# Reading a nanobody interface on the chaperone CsaA

The target is CsaA, a putative export-related chaperone from bacteria. The site spans strands, loops and a short helical stretch, where acidic side chains lie beside hydrophobic ones and exposed backbone.

Target sequence: MFCSGRRPTAPGGGMQTISWNEFELVELRTGTVLDVQEFPQARTPAYIITVDFGDEIGVKKTSARVTHLYSRESLVGRQVLGVVNFPPRQIGPVRSEFLLTGFVQGDGSVVLAVPERPVANGLKLA

Starting nanobody: QVQLQESGGGLVQAGGSLRLSCAASGSSEPVLSWGWYRQAPGKQREFVAISAGKRTYEAGSVKGRFTISRDNAKNTVYLQMNSLEPEDTAVYYCNVNVGNDKYWGQGTQVTVSA

Predicted starting complex, target first:
């Protein structure tokens, strides 16, 4: 039973605003890719990606549809941005523990969001 | 450009040990990560180990037998290979990530005889 308490309709059709507290709730953290495995069970081409988000957050795994532009070798050792505070989701045999962030292009390919320069792992995007 | 030079390969009997080295030169920026890969005849190149920040990670097939380490003062990464088996026979490549670029060495041959 889904009531009228869903997403509010934006007046005038404009982009909905958020508060600073709403922005801070999303834990976007820097990490370094340690391992990338094929995910043959995936319905759409994907990798299983292991990322070190630093000492506090630790090492986490996810599946990600980044096979169009990136080989496994090209990903290992690179820094990335992940959302680390979603509840884990089971995706086939993979327990997905973070969202690897990027930009979906018109052809469906994904360009990863990354730190512009090397940074410590586990830094929160502000 | 960044240049990588592997050394330390050779012929060793099964059960033996080797230590590979890889020195990096020509970079104006810090190395983000150090890696080792290997390619056996007729096979695709495969991941062996990475050192990044305070973390190391070795592939499952070599975990417990191989250890990656580095000496930042010498701009050098190492791969200590113990309990070698004939299936470890391959050309071993080091690589580095500097910014968004990945650089590769020319490789060093490791041959493990029965």
């Amino acid at each position: 039973m889904f009531c009228s308490g869903r997403r509010p309709t934006a007046p005038g059709g404009g982009m909905q605003t958020i508060s600073w507290n709403e922005f801070e709730l999303v834990e976007l953290r820097t990490g370094t890719v340690l391992d990338v495995q094929e995910f043959p069970q995936a319905r759409t081409p994907a990798y299983i990606i292991t990322v070190d988000f630093g000492d506090e957050i630790g090492v986490k795994k996810t599946s990600a549809r980044v096979t169009h532009l990136y080989s496994r070798e090209s990903l290992v050792g690179r820094q990335v941005l992940g959302v680390v505070n979603f509840p884990p989701r089971q995706i086939g045999p993979v327990r997905s523990e973070f969202l690897l962030t990027g930009f979906v292009q018109g052809d469906g390919s994904v360009v990863l969001a990354v730190p512009e320069r090397p940074v410590a792992n586990g830094l929160k995007l502000a | 450009q960044v240049q990588l030079q592997e050394s330390g390969g050779g012929l060793v009997q099964a059960g033996g040990s080797l230590r590979l080295s890889c020195a990096a030169s020509g970079s104006s920026e810090p190395v983000l990560s150090w890696g080792w890969y290997r390619q056996a005849p007729g096979k695709q190149r495969e991941f062996v180990a990475i050192s990044a920040g305070k973390r190391t990670y070795e592939a499952g097939s070599v975990k417990g037998r191989f250890t990656i380490s580095r000496d930042n003062a010498k701009n050098t990464v190492y791969l200590q290979m113990n309990s070698l088996e004939p299936e470890d026979t391959a050309v071993y490549y080091c690589n580095v990530n500097v910014g968004n670029d990945k650089y590769w060495g020319q490789g060093t041959q490791v041959t493990v005889s029965a």

Numbering runs sequentially along each chain rather than by an antibody scheme, and all mutations are in the nanobody. Every structure and binding outcome here comes from computation, and none is measured.

At the start, the nanobody's framework residues Y37, R45 and W104 meet target E73, while F47 rests on target V76. Its three binding loops, CDR1 to CDR3, supply the other contacts. Each trial modifies the running best, initially this starting design.

## Loop contacts around the site

Trial 1: what does L32Q/Y57M do? In CDR1, L32 lies against target P118. In CDR2, Y57 touches target L34 and D35 and hydrogen-bonds to the latter.

Prediction: the pair is expected to enhance affinity and becomes the running best. Q32 keeps the proline contact and adds a hydrogen bond to target Q79, while M57 only leans on target D35. The new bond may offset the lost one, but neither mutation is tested alone.

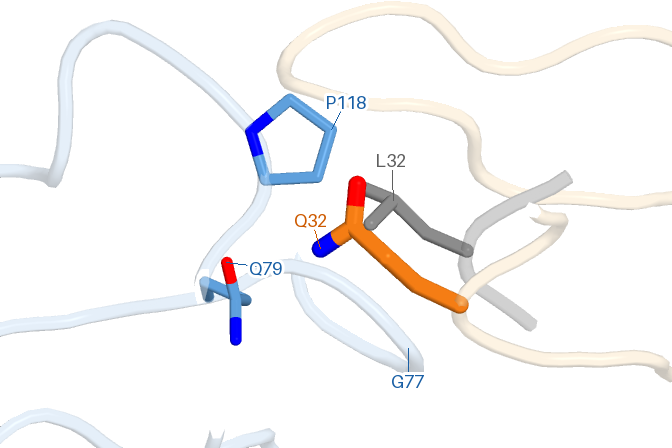
L32Q near target G77, Q79 and P118, with the old side chain gray, the new one orange and target residues blue. Throughout, dashed lines are the polar contacts of just the one model drawn; a bond that most other predictions lack is treated as absent in the text.

Trial 2: how does K54Y/G99R fare? K54 in CDR2 forms a salt bridge with target D55, and G99 in CDR3 grazes target P118.

Prediction: it ranks lower and is dropped. Y54 gives up the salt bridge. R99 gains one with target E116 but also presses against target R117, so repulsion between like charges may cancel the benefit.

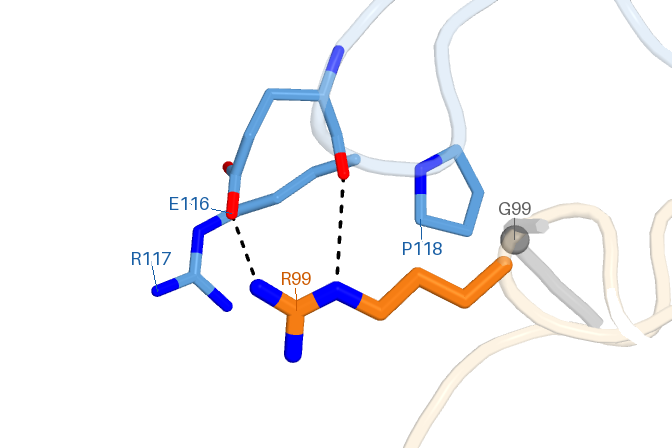
G99R beside target E116, R117 and P118.

Trial 3: what follows from G53Q/M57H? G53 in CDR2 has no lasting target contact, and M57 touches target D35.

Prediction: this variant ranks higher and takes over as the running best. Q53 lies along target A120 and N121, hydrogen-bonding to the backbone of V119 and N121 and to the N121 side chain. H57 restores the contact with target L34 and the bond to D35, although Q32 loses its bond to target Q79. An amide can both donate and accept hydrogen bonds, which probably suits this exposed loop, but the two mutations share the credit.

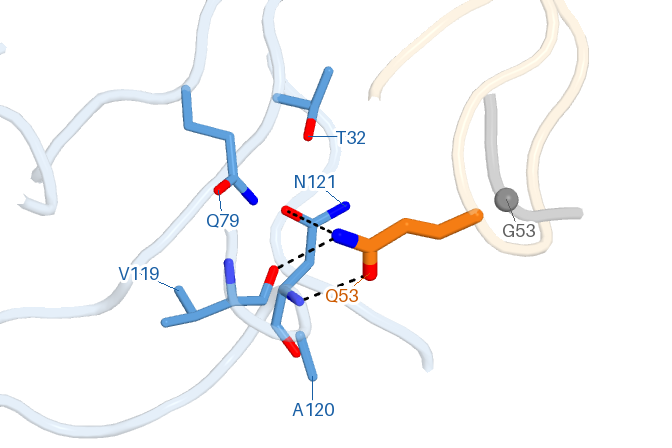
G53Q with target T32, Q79, V119, A120 and N121.

Trial 4: does K54A/N100S change anything? K54 pairs with target D55, while N100 in CDR3 only brushes target R78.

Prediction: the ranking is about level, so the running best stays. Neither new residue holds a steady contact. The binder's R55 now bridges to target D55, which may explain why the lysine can be spared.

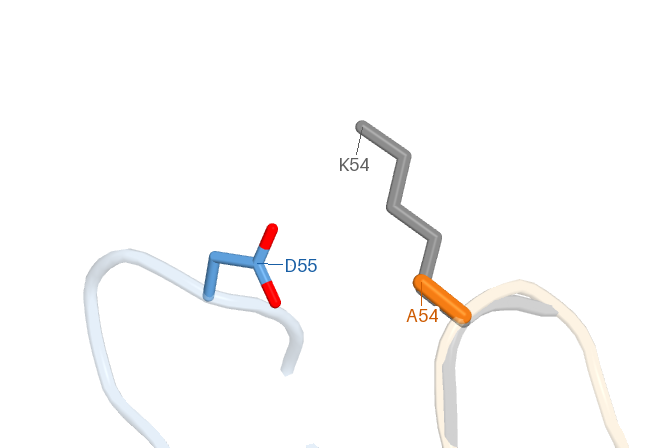
K54A opposite target D55.

## CDR1, CDR2 and the target's strands

Trial 5: what happens with S33Y/R55Q? S33 in CDR1 scarcely reaches target G77. R55 in CDR2 lies across target L34, D52 and V59, with a salt bridge to D52 and a hydrogen bond to the target's G54 backbone.

Prediction: the variant ranks far lower and is set aside. It has no reliable modelled pose, so new contacts cannot be read. Glutamine lacks arginine's charge and reach, and tyrosine may crowd the target backbone; either could be responsible.

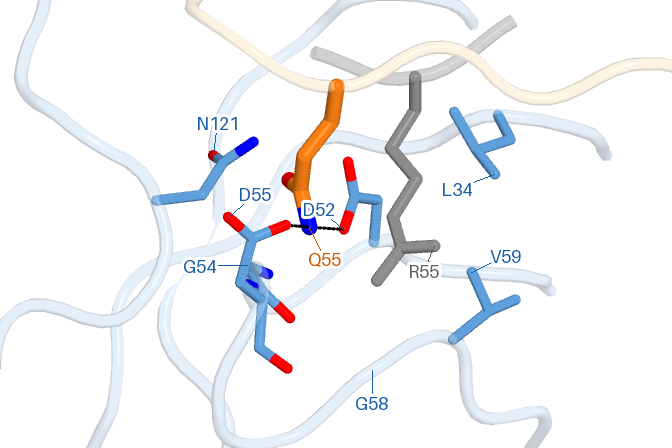
R55Q among target L34, D52, G54, D55 and V59.

Trial 6: where does A52H/H57M lead? A52 in CDR2 sits at the edge of contact with target T32. H57 touches target L34 and hydrogen-bonds to D35.

Prediction: the pair is expected to reduce affinity greatly and is discarded. H52 meets target T32 and bonds to N121, while M57 leaves target D35 for L34, D52 and V59. Framework contacts shift too. Since an earlier running best carries M57, the bulkier residue 52 may be displacing the binder, though this is not isolated.

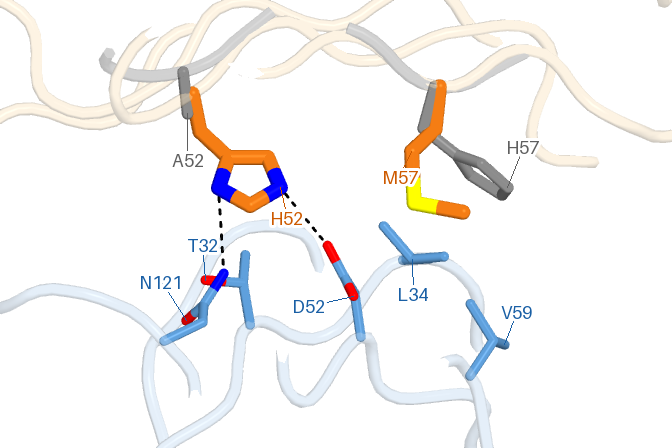
A52H/H57M near target T32, L34, D52, V59 and N121, with the old binder laid onto the new pose.

Trial 7: what about Q32L/S33D in CDR1? Q32 now only skims target Q79 and P118, as S33 does target G77.

Prediction: it falls far lower in the ranking and is not kept. No dependable pose emerges. The starting design docks with L32, so suspicion leans toward D33, whose negative charge could sit poorly near backbone carbonyl oxygens.

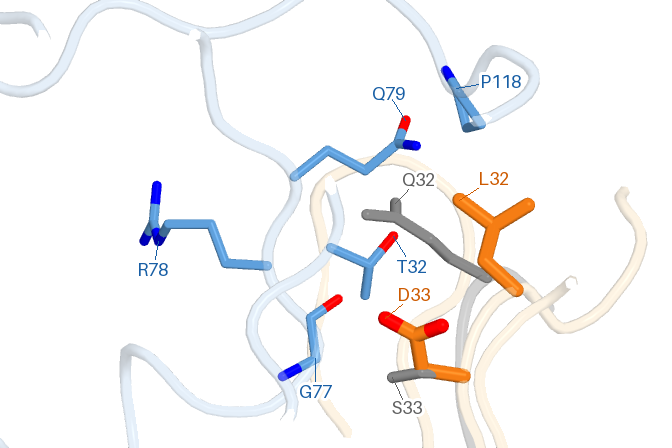
Q32L/S33D near target T32, G77, R78, Q79 and P118, with the variant laid onto the earlier design's pose.

Trial 8: how does Q32N/H57Y compare? Q32 has slight contact with target Q79 and P118, and H57 engages target L34 and D35.

Prediction: expected affinity is essentially unchanged, as is the running best. N32 rests on target P118, and Y57 reproduces histidine's contacts, including the bond to target D35. Either ring seems able to cover the leucine while donating a hydrogen bond to the aspartate.

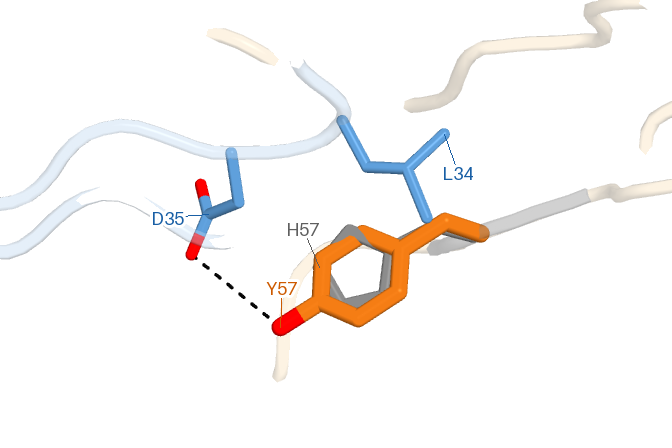
H57Y against target L34 and D35.

Trial 9: what comes of I50V/Q53L? I50 in CDR2 sits against target L34 and V76, while Q53 hydrogen-bonds to the target's V119–N121 loop.

Prediction: this pair ranks lower and is left behind. V50 retains both hydrophobic partners. L53 still touches target N121, but its hydrocarbon side chain cannot make glutamine's hydrogen bonds. That loss is the likelier cause, although the shorter valine may contribute.

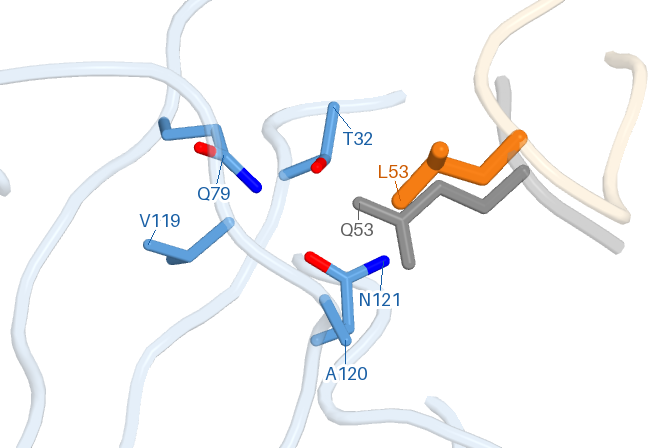
Q53L with target T32, Q79, V119, A120 and N121.

## Around target G77 and D55

Trial 10: what is the effect of S33H/K54R? S33 is just within reach of target G77, and K54 forms its salt bridge with target D55.

Prediction: a reduction in affinity is expected, so the running best holds. R54 preserves the bridge, and H33 bonds to the target's G77 backbone. In CDR3, however, N97 loses its bond to target V76 and its packing against G77, and K102 loses its bond to target E73. Histidine may gain its contact at these neighbors' expense.

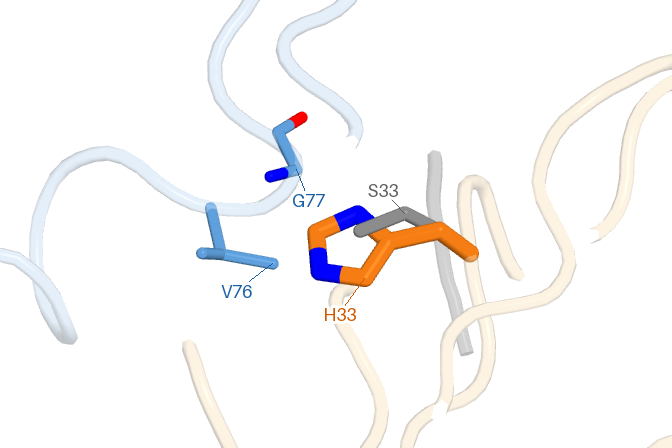
S33H beside target V76 and G77.

Trial 11: how does the interface take A52V/K54E? A52 hardly touches target T32, and K54 is paired with target D55.

Prediction: the design ranks lower and is not adopted. V52 adds contact with target T32 and L34. E54 barely reaches target D55, which the binder's R55 picks up instead. Because alanine is tolerated at 54, the lost bridge alone seems insufficient; charge repulsion or crowding by valine could account for the decline.

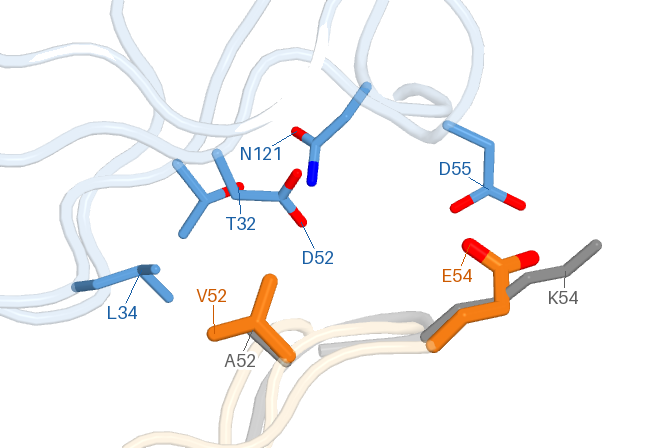
A52V/K54E with target T32, L34, D52, D55 and N121.

Trial 12: what does S33P/K54N bring? Again S33 grazes target G77, and K54 bridges to target D55.

Prediction: it ranks about the same, leaving the running best in place. P33 settles against target G77, and N54 makes little contact. Elsewhere, N100 gains a bond to target R78 while I50 loses target V76. Compact proline apparently fits at 33, and the lysine again looks dispensable.

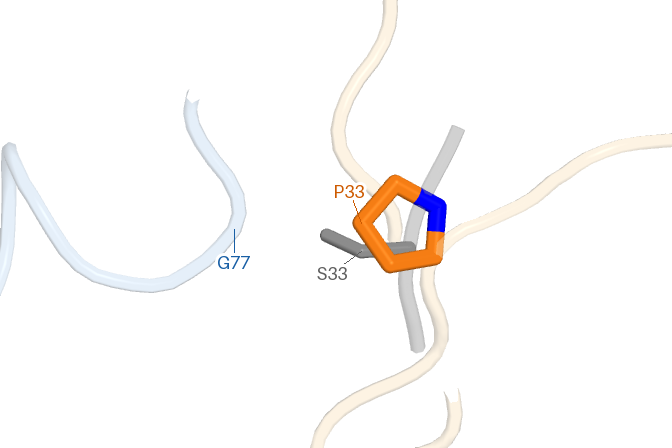
S33P next to target G77.

Trial 13: does Q32H/G99N shift the balance? Q32 lightly touches target Q79 and P118, and G99 is at the fringe of that same proline.

Prediction: no clear change in affinity is expected, and the pair is not carried forward. H32 hydrogen-bonds to target T32 and lies against Q79, while N99 remains peripheral. The extra bond brings no evident gain, which the contacts do not explain.

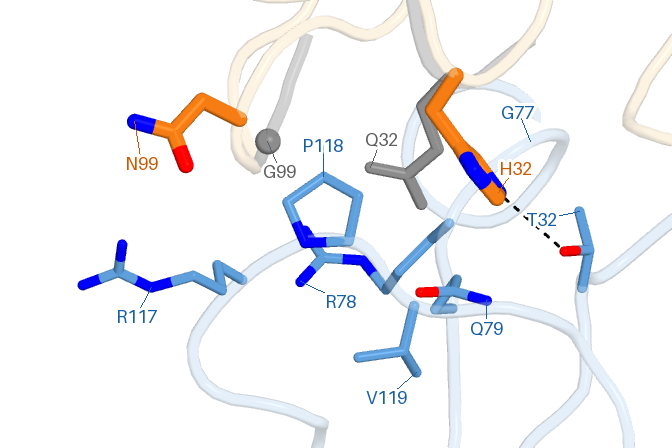
Q32H/G99N near target T32, Q79, R117 and P118.

## Around target L34, D52 and V76

Trial 14: what results from I50T/A52S? I50 spans target L34 and V76, and A52 just reaches target T32.

Prediction: expected affinity drops sharply, and the variant is rejected. The model finds no trustworthy pose. Both mutations bring hydroxyl groups toward a hydrophobic patch, where they may shed water without finding replacement hydrogen bonds.

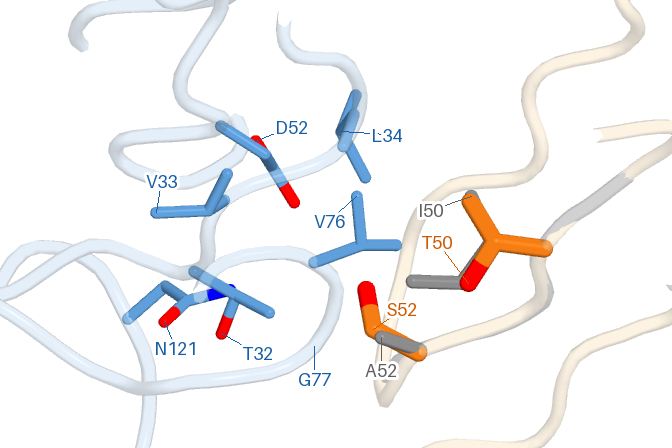
I50T/A52S near target T32, L34, V76 and G77, with the variant laid onto the earlier design's pose.

Trial 15: how does R55Y/K102Q turn out? R55 binds target D52 and the G54 backbone while covering L34 and V59. K102 bonds to the backbone of target E73 and V76 and touches S74.

Prediction: it ranks far lower, and the running best stands. Q102 keeps both backbone bonds but loses target S74. Y55 touches target D52 and V59 without the salt bridge or backbone bond, and H57 slips off target L34. Losing arginine's polar contacts is the more plausible cause.

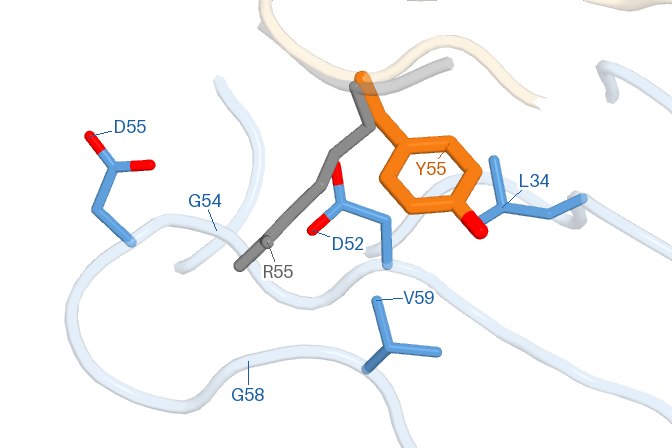
R55Y among target L34, D52, G54, D55 and V59.

Trial 16: what should we expect of R55N/N97Q? R55 holds the same contacts around target D52, and N97 hydrogen-bonds to the backbone of target V76 and G77.

Prediction: the pair is expected to reduce affinity and is passed over. N55 merely touches target D52. Q97 lies against target G77 and R78 without the backbone bonds, although N100 gains a bond to R78. Both positions lose polar contacts, so either may contribute.

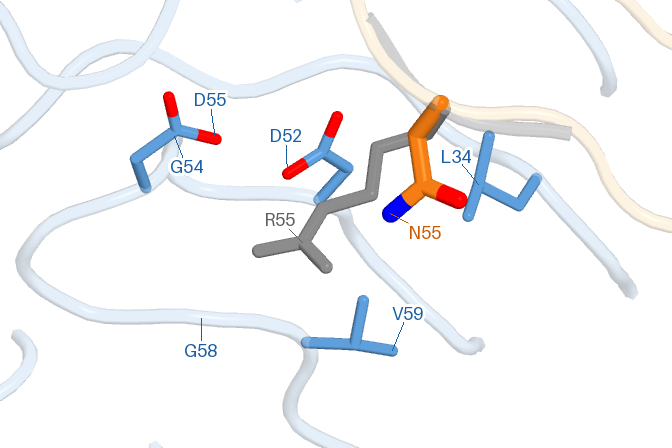
R55N with target L34, D52, G54, D55 and V59.

Trial 17: what does I50N/A52S do? I50 contacts target L34 and V76, with A52 marginally touching target T32.

Prediction: this design ranks far lower and is not retained. Its pose is too uncertain to interpret. Asparagine, like threonine, probably suits the hydrophobic patch poorly, but both variants also carry S52, whose effect cannot be separated.

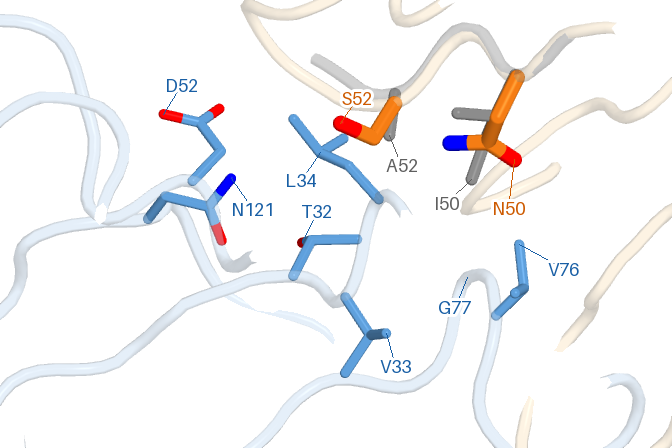
I50N/A52S near target T32, L34, V76 and G77, with the variant laid onto the earlier design's pose.

## What CsaA wants from a binder

The overall best is the design from trial 3, which differs from the start by L32Q/G53Q/Y57H. It ranks far higher than the starting nanobody, and its interface is predicted with confidence.

Final sequence: QVQLQESGGGLVQAGGSLRLSCAASGSSEPVQSWGWYRQAPGKQREFVAISAQKRTHEAGSVKGRFTISRDNAKNTVYLQMNSLEPEDTAVYYCNVNVGNDKYWGQGTQVTVSA

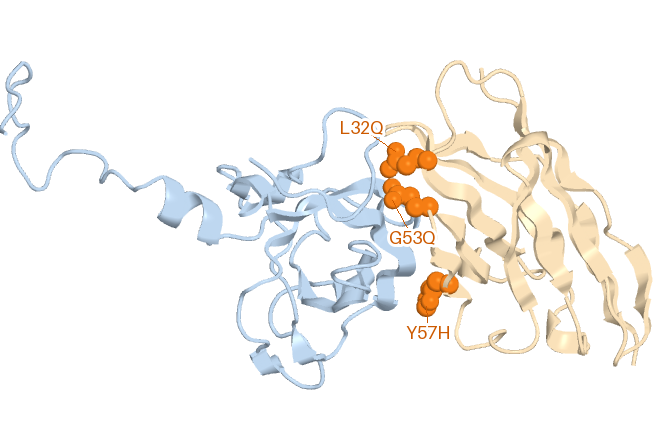
The final complex, with the target pale blue, the binder pale orange and side chains that differ from the start as orange spheres.

Because the mutations come in pairs, preferences at single positions are inferences. In CDR2, the predictions favor hydrophobic I50 against target L34 and V76, hydrogen-bonding Q53 along target V119–N121, and long, positive R55 at target D52. At 57, histidine or tyrosine can cover target L34 and bond to D35.

In CDR3, they favor keeping N97 and K102 as hydrogen-bond partners for the target backbone at E73, V76 and G77. The framework contacts of Y37, R45 and W104 with target E73, and of F47 with target V76, remain in the best design but are never tested by mutation.

Binder position 32 accepts several polar residues and 54 accepts small neutral ones, while 33 seems to suit compact serine or proline and 52 alanine. The predictions argue against polar residues at 50, bulk at 52, large or acidic residues at 33, and replacing R55. They also advise caution with a negative charge facing target D55 or a positive one beside target R117.